Antibody Fv variants against the arsenical resistance operon repressor

Target, arsenical resistance operon repressor: MADQLTPTTVFKCLADDNRVRMMLLIAREGELCVCELTCALNESQPKVSRHLAQLRTCGLLSDRRQGQWVYYRLHPDLPGWVHQVLTVVLESNGHWLSPDAKRLEEMGDRPERAAACCPVR

Starting Fv, with heavy (HC) and light (LC) chains each numbered sequentially: VH: EVQLVESGGGLVQPGGSLRLSCAASGFSISLGPMNWVRQAPGKGLEWVSWISATSRRIYYADSVKGRFTISRDNAKNSLSLQMNSLRDEDTAVYYCARNSFLLAGQLLDVWGQGTTVTVSS VL: DIQMTQSPSSVSASVGDRVTITCRASQGISSYLAWYQQKPGKAPKFLIYAASRLASGVPSRFSGSGSGTDFTLTISSLQPEDFATYYCLQGYDFRYTFGGGTKVEIK

Predicted starting complex, target first:
Amino acid sequence: MADQLTPTTVFKCLADDNRVRMMLLIAREGELCVCELTCALNESQPKVSRHLAQLRTCGLLSDRRQGQWVYYRLHPDLPGWVHQVLTVVLESNGHWLSPDAKRLEEMGDRPERAAACCPVR
Amino acid sequence: EVQLVESGGGLVQPGGSLRLSCAASGFSISLGPMNWVRQAPGKGLEWVSWISATSRRIYYADSVKGRFTISRDNAKNSLSLQMNSLRDEDTAVYYCARNSFLLAGQLLDVWGQGTTVTVSS
Amino acid sequence: DIQMTQSPSSVSASVGDRVTITCRASQGISSYLAWYQQKPGKAPKFLIYAASRLASGVPSRFSGSGSGTDFTLTISSLQPEDFATYYCLQGYDFRYTFGGGTKVEIK
């Protein structure tokens, strides 16, 4: 999956404001669920879920299940150059991501304690 | 040059408190999670705590939960560990460590030199 | 928490020997496994990530393999600088756990 990634595939999959923001937030936090991303981006859950599916399909994200929670994380087999691209973007565009990161911070510990936020699909 | 420097270690009585600090240079800790790891004399490595970039998510090892508090100040580029109700078994070298942004968050790629905490009556 | 069982706890070996170290996870962790080398008085040094990928600057005599629950670190021809303690680390659930360590000693 990740070893089939070409630059064109990666950049096509990242050619969307929300998908880039989601990738950066997930990379920065380690893993996030749909509810956290919905809040951070201030977007609808159907829209966020659609973007997550696209990112999984192109091989940029994977998920893991823990009880009734689904967490999204960067795919473990991502090539080093993809990580470096995300790093450069995050370092150079912190201001652009700051409102999303702040909304996420303001949620507190919700996914680990609120049980219903990130249901298993 | 990417560097982490711990401070605040020392000798403390059982039941006492101590606050460790970790100063980062050459990178921004706001880009990702941070960790504390300890190593008792002659023993192996033991992970202590993990904190996400925004402090939204925090995990503790069961051995320290309720007694230790991890925190970060992204503006000052620093990580802290408040240690309360210290016990003999908390005697260790304490390292701060960075999650690798490049490796899907799987590893601790930058480590400090460690600061020694001795809990002795 | 995910338990990491590392074996052996120590091995005596000579320069040029092949050394194999194993870690077993108490549940599937996919490829979320790293290997570290630690010399006395020093912080651990990162060797291998994603179970099998070498970190920058790590000699090719080091290799990692495995997925799921069973993982192996191999040093194909031991060198004097390789005498150290080695640890595996799982990062699957971000409640990290280390293996107990393997001390590689000169015979």
């Amino acid at each position: 999956m990740a070893d089939q990634l070409t630059p064109t595939t990666v950049f096509k999959c990242l050619a969307d404001d929300n998908r880039v923001r989601m990738m950066l937030l997930i990379a920065r936090e380690g893993e996030l669920c749909v509810c956290e991303l919905t809040c951070a981006l201030n977007e609808s859950q159907p829209k966020v879920s659609r973007h997550l599916a696209q990112l999984r399909t192109c091989g940029l994200l994977s998920d893991r299940r823990q009880g009734q929670w689904v967490y999204y994380r960067l795919h473990p087999d991502l090539p080093g150059w993809v990580h470096q691209v995300l790093t450069v973007v995050l370092e150079s565009n912190g201001h652009w991501l700051s409102p999303d990161a702040k909304r996420l911070e303001e949620m507190g510990d919700r996914p680990e304690r609120a049980a219903a936020c990130c249901p298993v699909r | 040059e990417v560097q982490l420097v711990e401070s605040g270690g020392g000798l403390v009585q059982p039941g006492g408190s101590l606050r460790l600090s970790c100063a980062a240079s050459g990178f921004s800790i706001s880009l990702g999670p941070m960790n504390w790891v300890r190593q008792a004399p002659g023993k192996g490595l033991e992970w202590v705590s993990w904190i996400s970039a925004t402090s939204r998510r925090i995990y503790y090892a069961d051995s320290v939960k309720g007694r230790f508090t991890i925190s970060r100040d992204n503006a000052k580029n620093s990580l802290s560990l408040q240690m309360n109700s210290l016990r003999d078994e908390d005697t260790a070298v304490y390292y701060c460590a960075r999650n690798s942004f490049l490796l899907a968050g799987q590893l601790l790629d930058v480590w400090g030199q460690g600061t020694t905490v001795t809990v002795s009556s | 928490d995910i338990q990491m069982t590392q074996s052996p706890s120590s091995v005596s070996a000579s320069v040029g020997d092949r050394v194999t170290i194993t870690c077993r996870a108490s549940q599937g962790i996919s490829s979320y496994l790293a290997w570290y080398q630690q010399k006395p008085g020093k912080a651990p040094k990162f060797l291998i990530y994603a179970a099998s990928r070498l970190a920058s600057g790590v000699p090719s005599r080091f290799s990692g393999s495995g997925s799921g629950t069973d993982f192996t670190l191999t040093i194909s021809s031991l060198q004097p600088e390789d005498f150290a303690t080695y640890y595996c680390l799982q990062g699957y659930d971000f409640r990290y756990t280390f293996g107990g360590g393997t001390k590689v000693e000169i015979k």

All structures and binding effects described here were predicted by computation, not measured.

Design 1. HC S52D, in CDR-H2, made predicted binding far weaker than that of the starting Fv, which served as the first parent. The serine had formed a hydrogen bond with target E29. The aspartate variant could not be placed reliably on the target, so its contacts were unknown. A likely explanation was repulsion between the new carboxylate and that of target E29. The substitution was dropped.

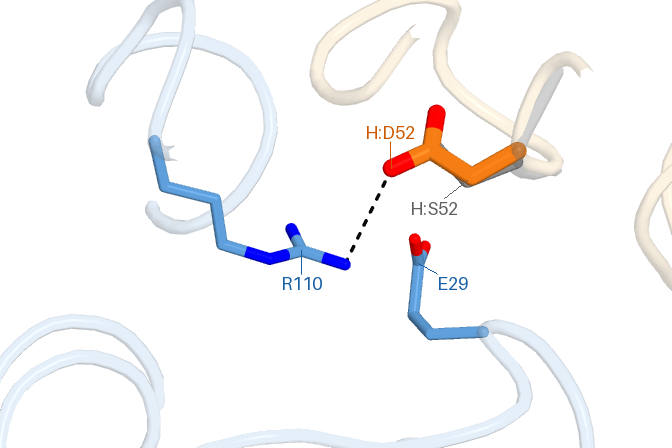
HC S52D with target E29 and R110, showing the old side chain in gray, the new one in orange and target residues in blue. Throughout, dashed lines are the polar contacts of just the one model drawn; the text counts only contacts that most of the models share.

Design 2. HC L31I in CDR-H1, together with HC T54K in CDR-H2, underperformed the parent in silico. HC L31 had rested against target L90 and E91, while HC T54 had hydrogen-bonded to target E29 through both backbone and side chain and packed against E29 and E105. No dependable binding geometry emerged for the variant. Lysine may have been too long to replace a short hydroxyl side chain, or the branching of isoleucine may have fitted the target helix poorly, but the two effects could not be separated. Neither substitution was kept.

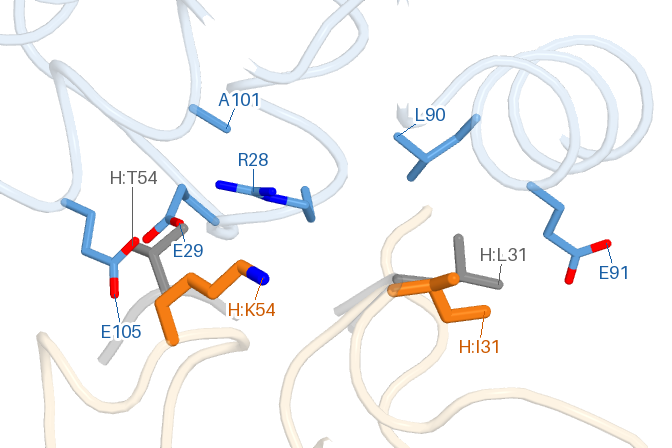
HC L31I and HC T54K with target R28, E29, L90, E91 and E105.

Design 3. HC S52G left predicted binding about unchanged. Glycine gave up the hydrogen bond to target E29 and only grazed that residue. Elsewhere, HC R57 gained packing against target E31, HC L102 gained it against target A27 and L86, and HC F101 lost its backbone hydrogen bond to target H83. Read alongside design 1, this suggested that the serine hydroxyl was dispensable and that aspartate had suffered from its added charge or bulk. The parent kept its serine.

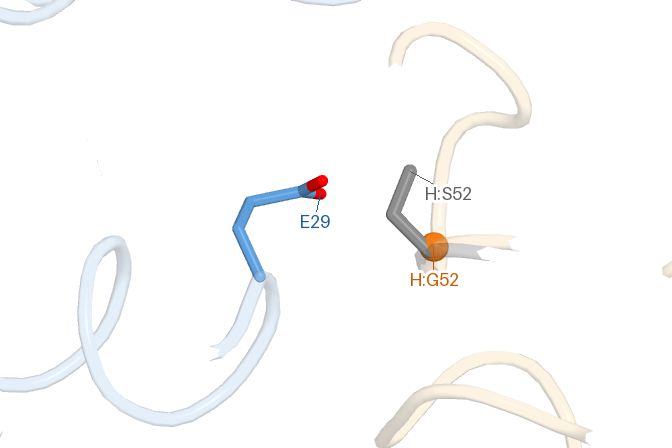
HC S52G beside target E29.

Design 4. HC F101I and HC A104P, both in CDR-H3, gave a design superior to the parent by the score. The phenylalanine had lain against target A27, L86, T87 and L90. Isoleucine packed only against T87 but preserved the backbone hydrogen bond to target H83. At HC position 104, alanine's contact with target L74 gave way to proline's contact with H83. HC L102 lost its own packing against H83, and HC S52 gained packing against target E29. Since hydrophobic contact shrank, the contacts did not readily explain the gain. Proline may have stiffened the loop in a suitable shape, although neither substitution was tested alone. This design became the parent.

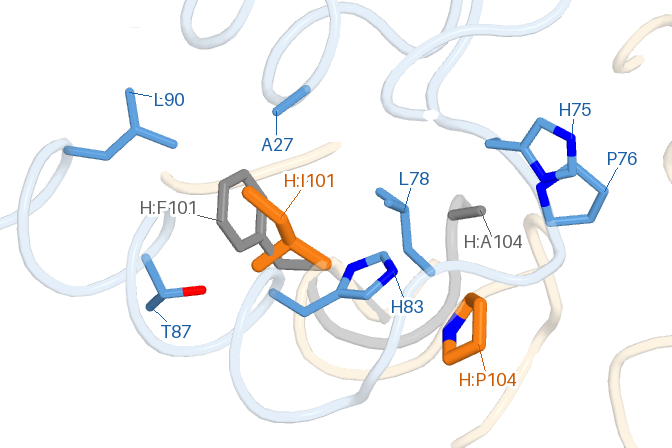
HC F101I and HC A104P with target residues including A27, H83, T87 and L90.

Design 5. The predicted effect of HC R57Q in CDR-H2 with LC Y92K in CDR-L3 was negative. In the current parent, HC R57 formed a salt bridge with target E36 and packed against Y71 and P111. Glutamine instead lay against target R110 and hydrogen-bonded to it. LC K92 retained the backbone hydrogen bond to target R73 but lost the tyrosine's packing against target R64, while LC G91 and F94 picked up contacts with R73. Either removing a positive charge near target E36 or adding one near two target arginines could have been responsible. Both substitutions were discarded.

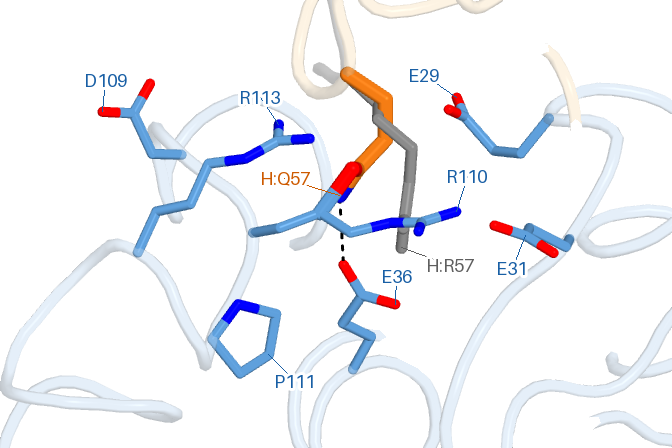
HC R57Q with target residues including E31, E36, R110 and P111.

Design 6. HC G32W, in CDR-H1, was inferior to the parent by the score. Glycine had made only glancing contact with target R28, whereas tryptophan reached target T87, and HC P33 now packed against R28. However, HC T54 lost its backbone hydrogen bond and packing with target E29, and HC R57 left target Y71 to sit beside the like-charged target R110. The large ring appeared to gain its contact at the expense of neighbouring CDR-H2. Glycine was retained.

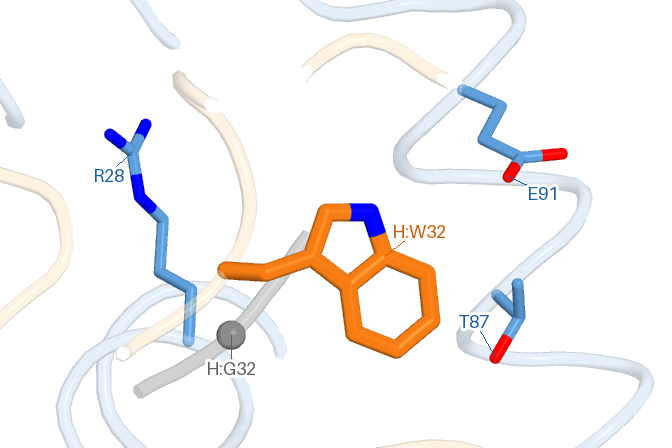
HC G32W with target R28, T87 and E91.

Design 7. LC R53K, in CDR-L2, performed about as well as the parent in silico. Arginine had donated a hydrogen bond to the backbone of target L78, while lysine scarcely reached target D77 and L78. That bond therefore seemed to contribute little, at least while a positive charge remained near the acidic D77. The parent was unchanged.

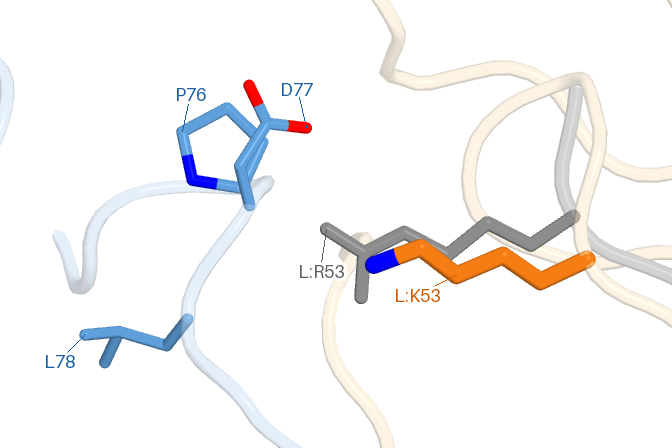
LC R53K with target P76, D77 and L78.

Design 8. The predicted effect of HC R57K was roughly neutral. Arginine's salt bridge to target E36 and packing against Y71 and P111 were replaced by contact with target R110, which brought two positive charges close together. HC S52 also lost its packing against target E29. These contacts did not explain why lysine was tolerated, but the result implied that arginine's exact interactions were not essential. Lysine was not carried forward.

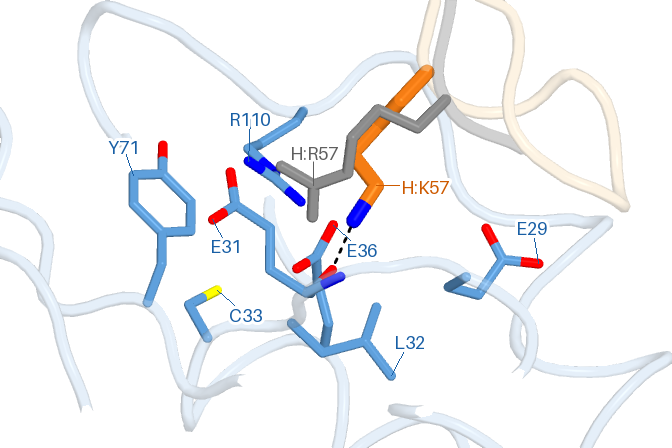
HC R57K with target residues including E29, E31, E36, Y71 and R110.

Design 9. HC R57E was far inferior to the parent by the score. It reversed the charge of the residue that had paired with target E36, and modelling gave no trustworthy placement of the variant. With lysine tolerated and glutamine present in an underperforming pair, the simplest inference was that this position favored positive charge. Glutamate was probably repelled by the acidic patch of target E29, E31 and E36. The parent kept its arginine.

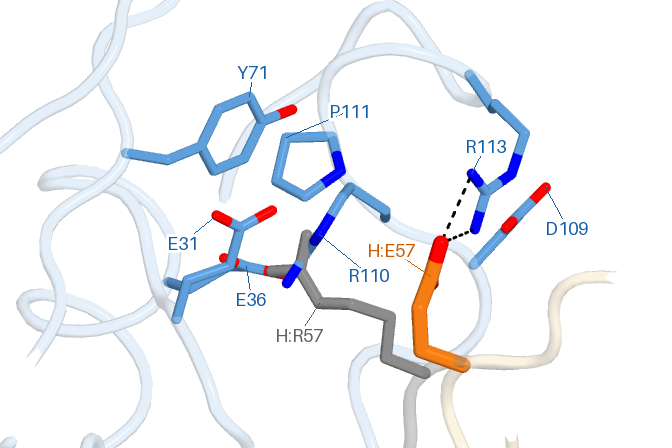
HC R57E with target residues including E31, E36, Y71 and P111.

Design 10. With HC S55R in CDR-H2 and LC R53I in CDR-L2, predicted binding was weaker than the parent's. HC S55 had only brushed target D109, and the arginine that replaced it formed a salt bridge with target E105. LC I53 lost the hydrogen bond to the backbone of target L78 and found no consistent contact. Given design 7, the loss of positive charge near target D77 was a plausible cost, although a penalty from HC R55 could not be excluded. Neither substitution was retained.

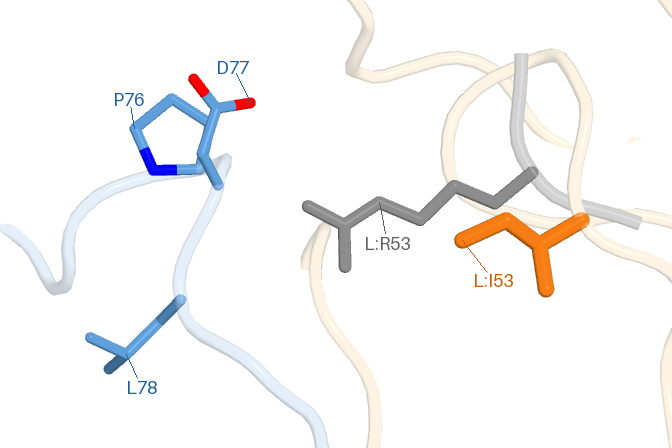
LC R53I with target P76, D77 and L78.

Design 11. HC T54S outperformed the parent in silico. Serine preserved the backbone and side-chain hydrogen bonds to target E29 and the packing against target E105, shedding only threonine's packing against E29. Removing the methyl group may have eased crowding while leaving the hydroxyl in place. A preference for a small hydrogen-bonding residue here would also fit the lysine-containing design 2. This design became the parent, carrying HC T54S along with HC F101I and A104P.

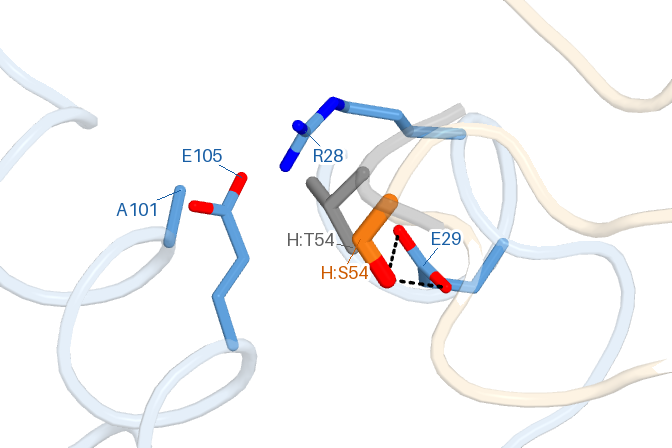
HC T54S with target R28, E29, A101 and E105.

Design 12. Combining HC G32F with LC Y92W had a negative predicted effect. Like glycine, HC F32 hardly contacted target R28, and LC W92 reproduced the tyrosine's packing against target R64 and backbone hydrogen bond to R73. The differences lay elsewhere. HC R56 gained a hydrogen bond to the backbone of target G108, but HC Y59 lost its bond to target E31, and HC S52 and L102 lost packing against target E29 and Q84, respectively. Bulk at HC position 32 may again have disturbed nearby loops, as in design 6, though the LC substitution could also have contributed. Both were set aside.

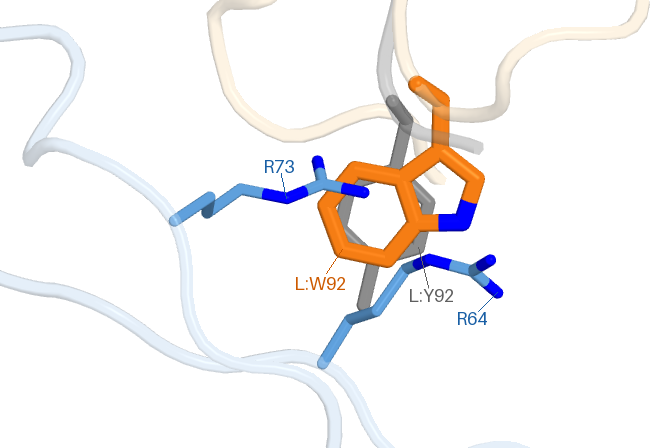
LC Y92W with target R64 and R73.

Design 13. LC F94N, in CDR-L3, was about level with the parent by the score. The phenyl ring had rested on target G30 and E31, whereas asparagine hydrogen-bonded to E31. LC Y32 also gained a hydrogen bond to the backbone of target L74. The polar interactions apparently made up for the lost packing without improving on it, and phenylalanine stayed.

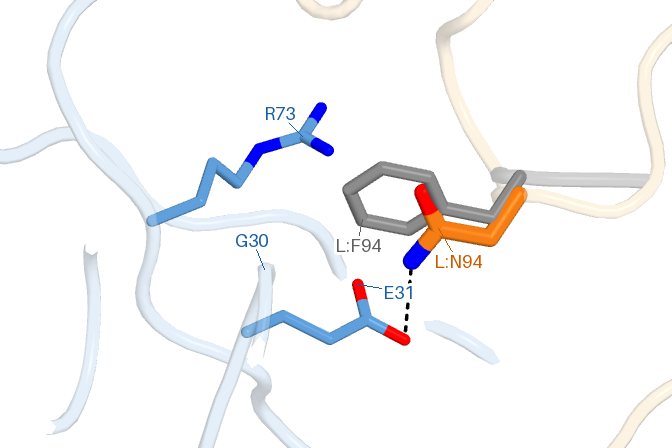
LC F94N with target G30, E31 and R73.

Design 14. HC Q106H, in CDR-H3, made predicted binding far stronger than the parent's. Both glutamine and histidine packed against target R73, and LC Y32 gained a hydrogen bond to the backbone of target L74. That bond had also appeared in design 13 without a net benefit, so the contacts alone did not account for the size of the gain. The flat, less flexible imidazole may have fitted better against the arginine. The substitution was kept.

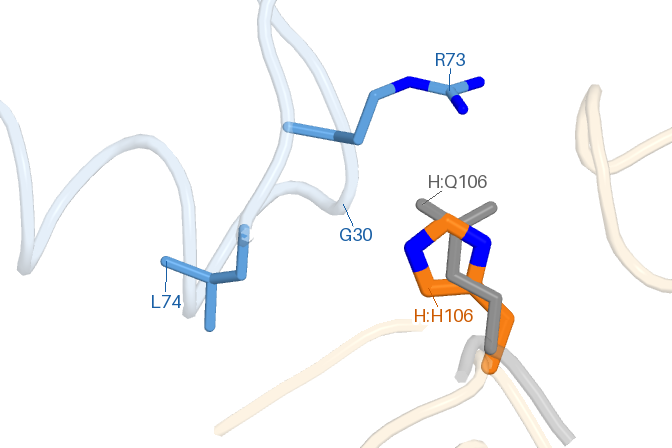
HC Q106H with target G30, R73 and L74.

Design 14 was the best overall. It carried HC T54S, F101I, A104P and Q106H, was far superior to the starting Fv by the score, and had a confidently modelled interface.

Final sequence: VH: EVQLVESGGGLVQPGGSLRLSCAASGFSISLGPMNWVRQAPGKGLEWVSWISASSRRIYYADSVKGRFTISRDNAKNSLSLQMNSLRDEDTAVYYCARNSILLPGHLLDVWGQGTTVTVSS VL: DIQMTQSPSSVSASVGDRVTITCRASQGISSYLAWYQQKPGKAPKFLIYAASRLASGVPSRFSGSGSGTDFTLTISSLQPEDFATYYCLQGYDFRYTFGGGTKVEIK

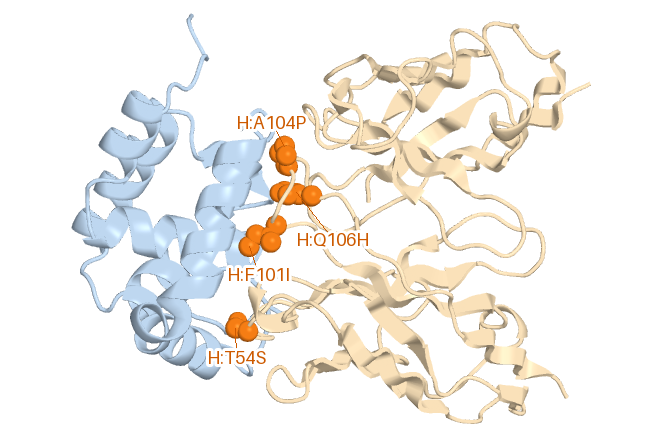
The whole final complex, with the target in pale blue, the binder in pale orange and side chains that differ from the start as orange spheres.

Against this target, the predictions favored a CDR-H2 suited to the acidic surface around target E29, E31 and E36. That meant small residues facing E29, with serine or glycine at HC 52 and serine at HC 54, and a positive side chain at HC 57. In the final model, HC R56 and R57 both formed salt bridges with target E36. In CDR-H3, the favored residues were HC I101 and P104, as a pair, against target T87 and H83, and HC H106 against target R73. LC Y32 and Y92 also engaged R73, while HC L31 covered target L90 and E91. LC 53 accepted arginine or lysine, and LC 94 phenylalanine or asparagine.

The predictions weighed most heavily against acidic residues at HC 52 and 57, and they also disfavored a bulky aromatic in place of HC G32. Extra contacts were an unreliable guide, since designs that added a ring contact or a salt bridge could still show weaker predicted binding. Matching the target's charge and leaving room for the hydrogen bonds to target E29 appeared to matter more.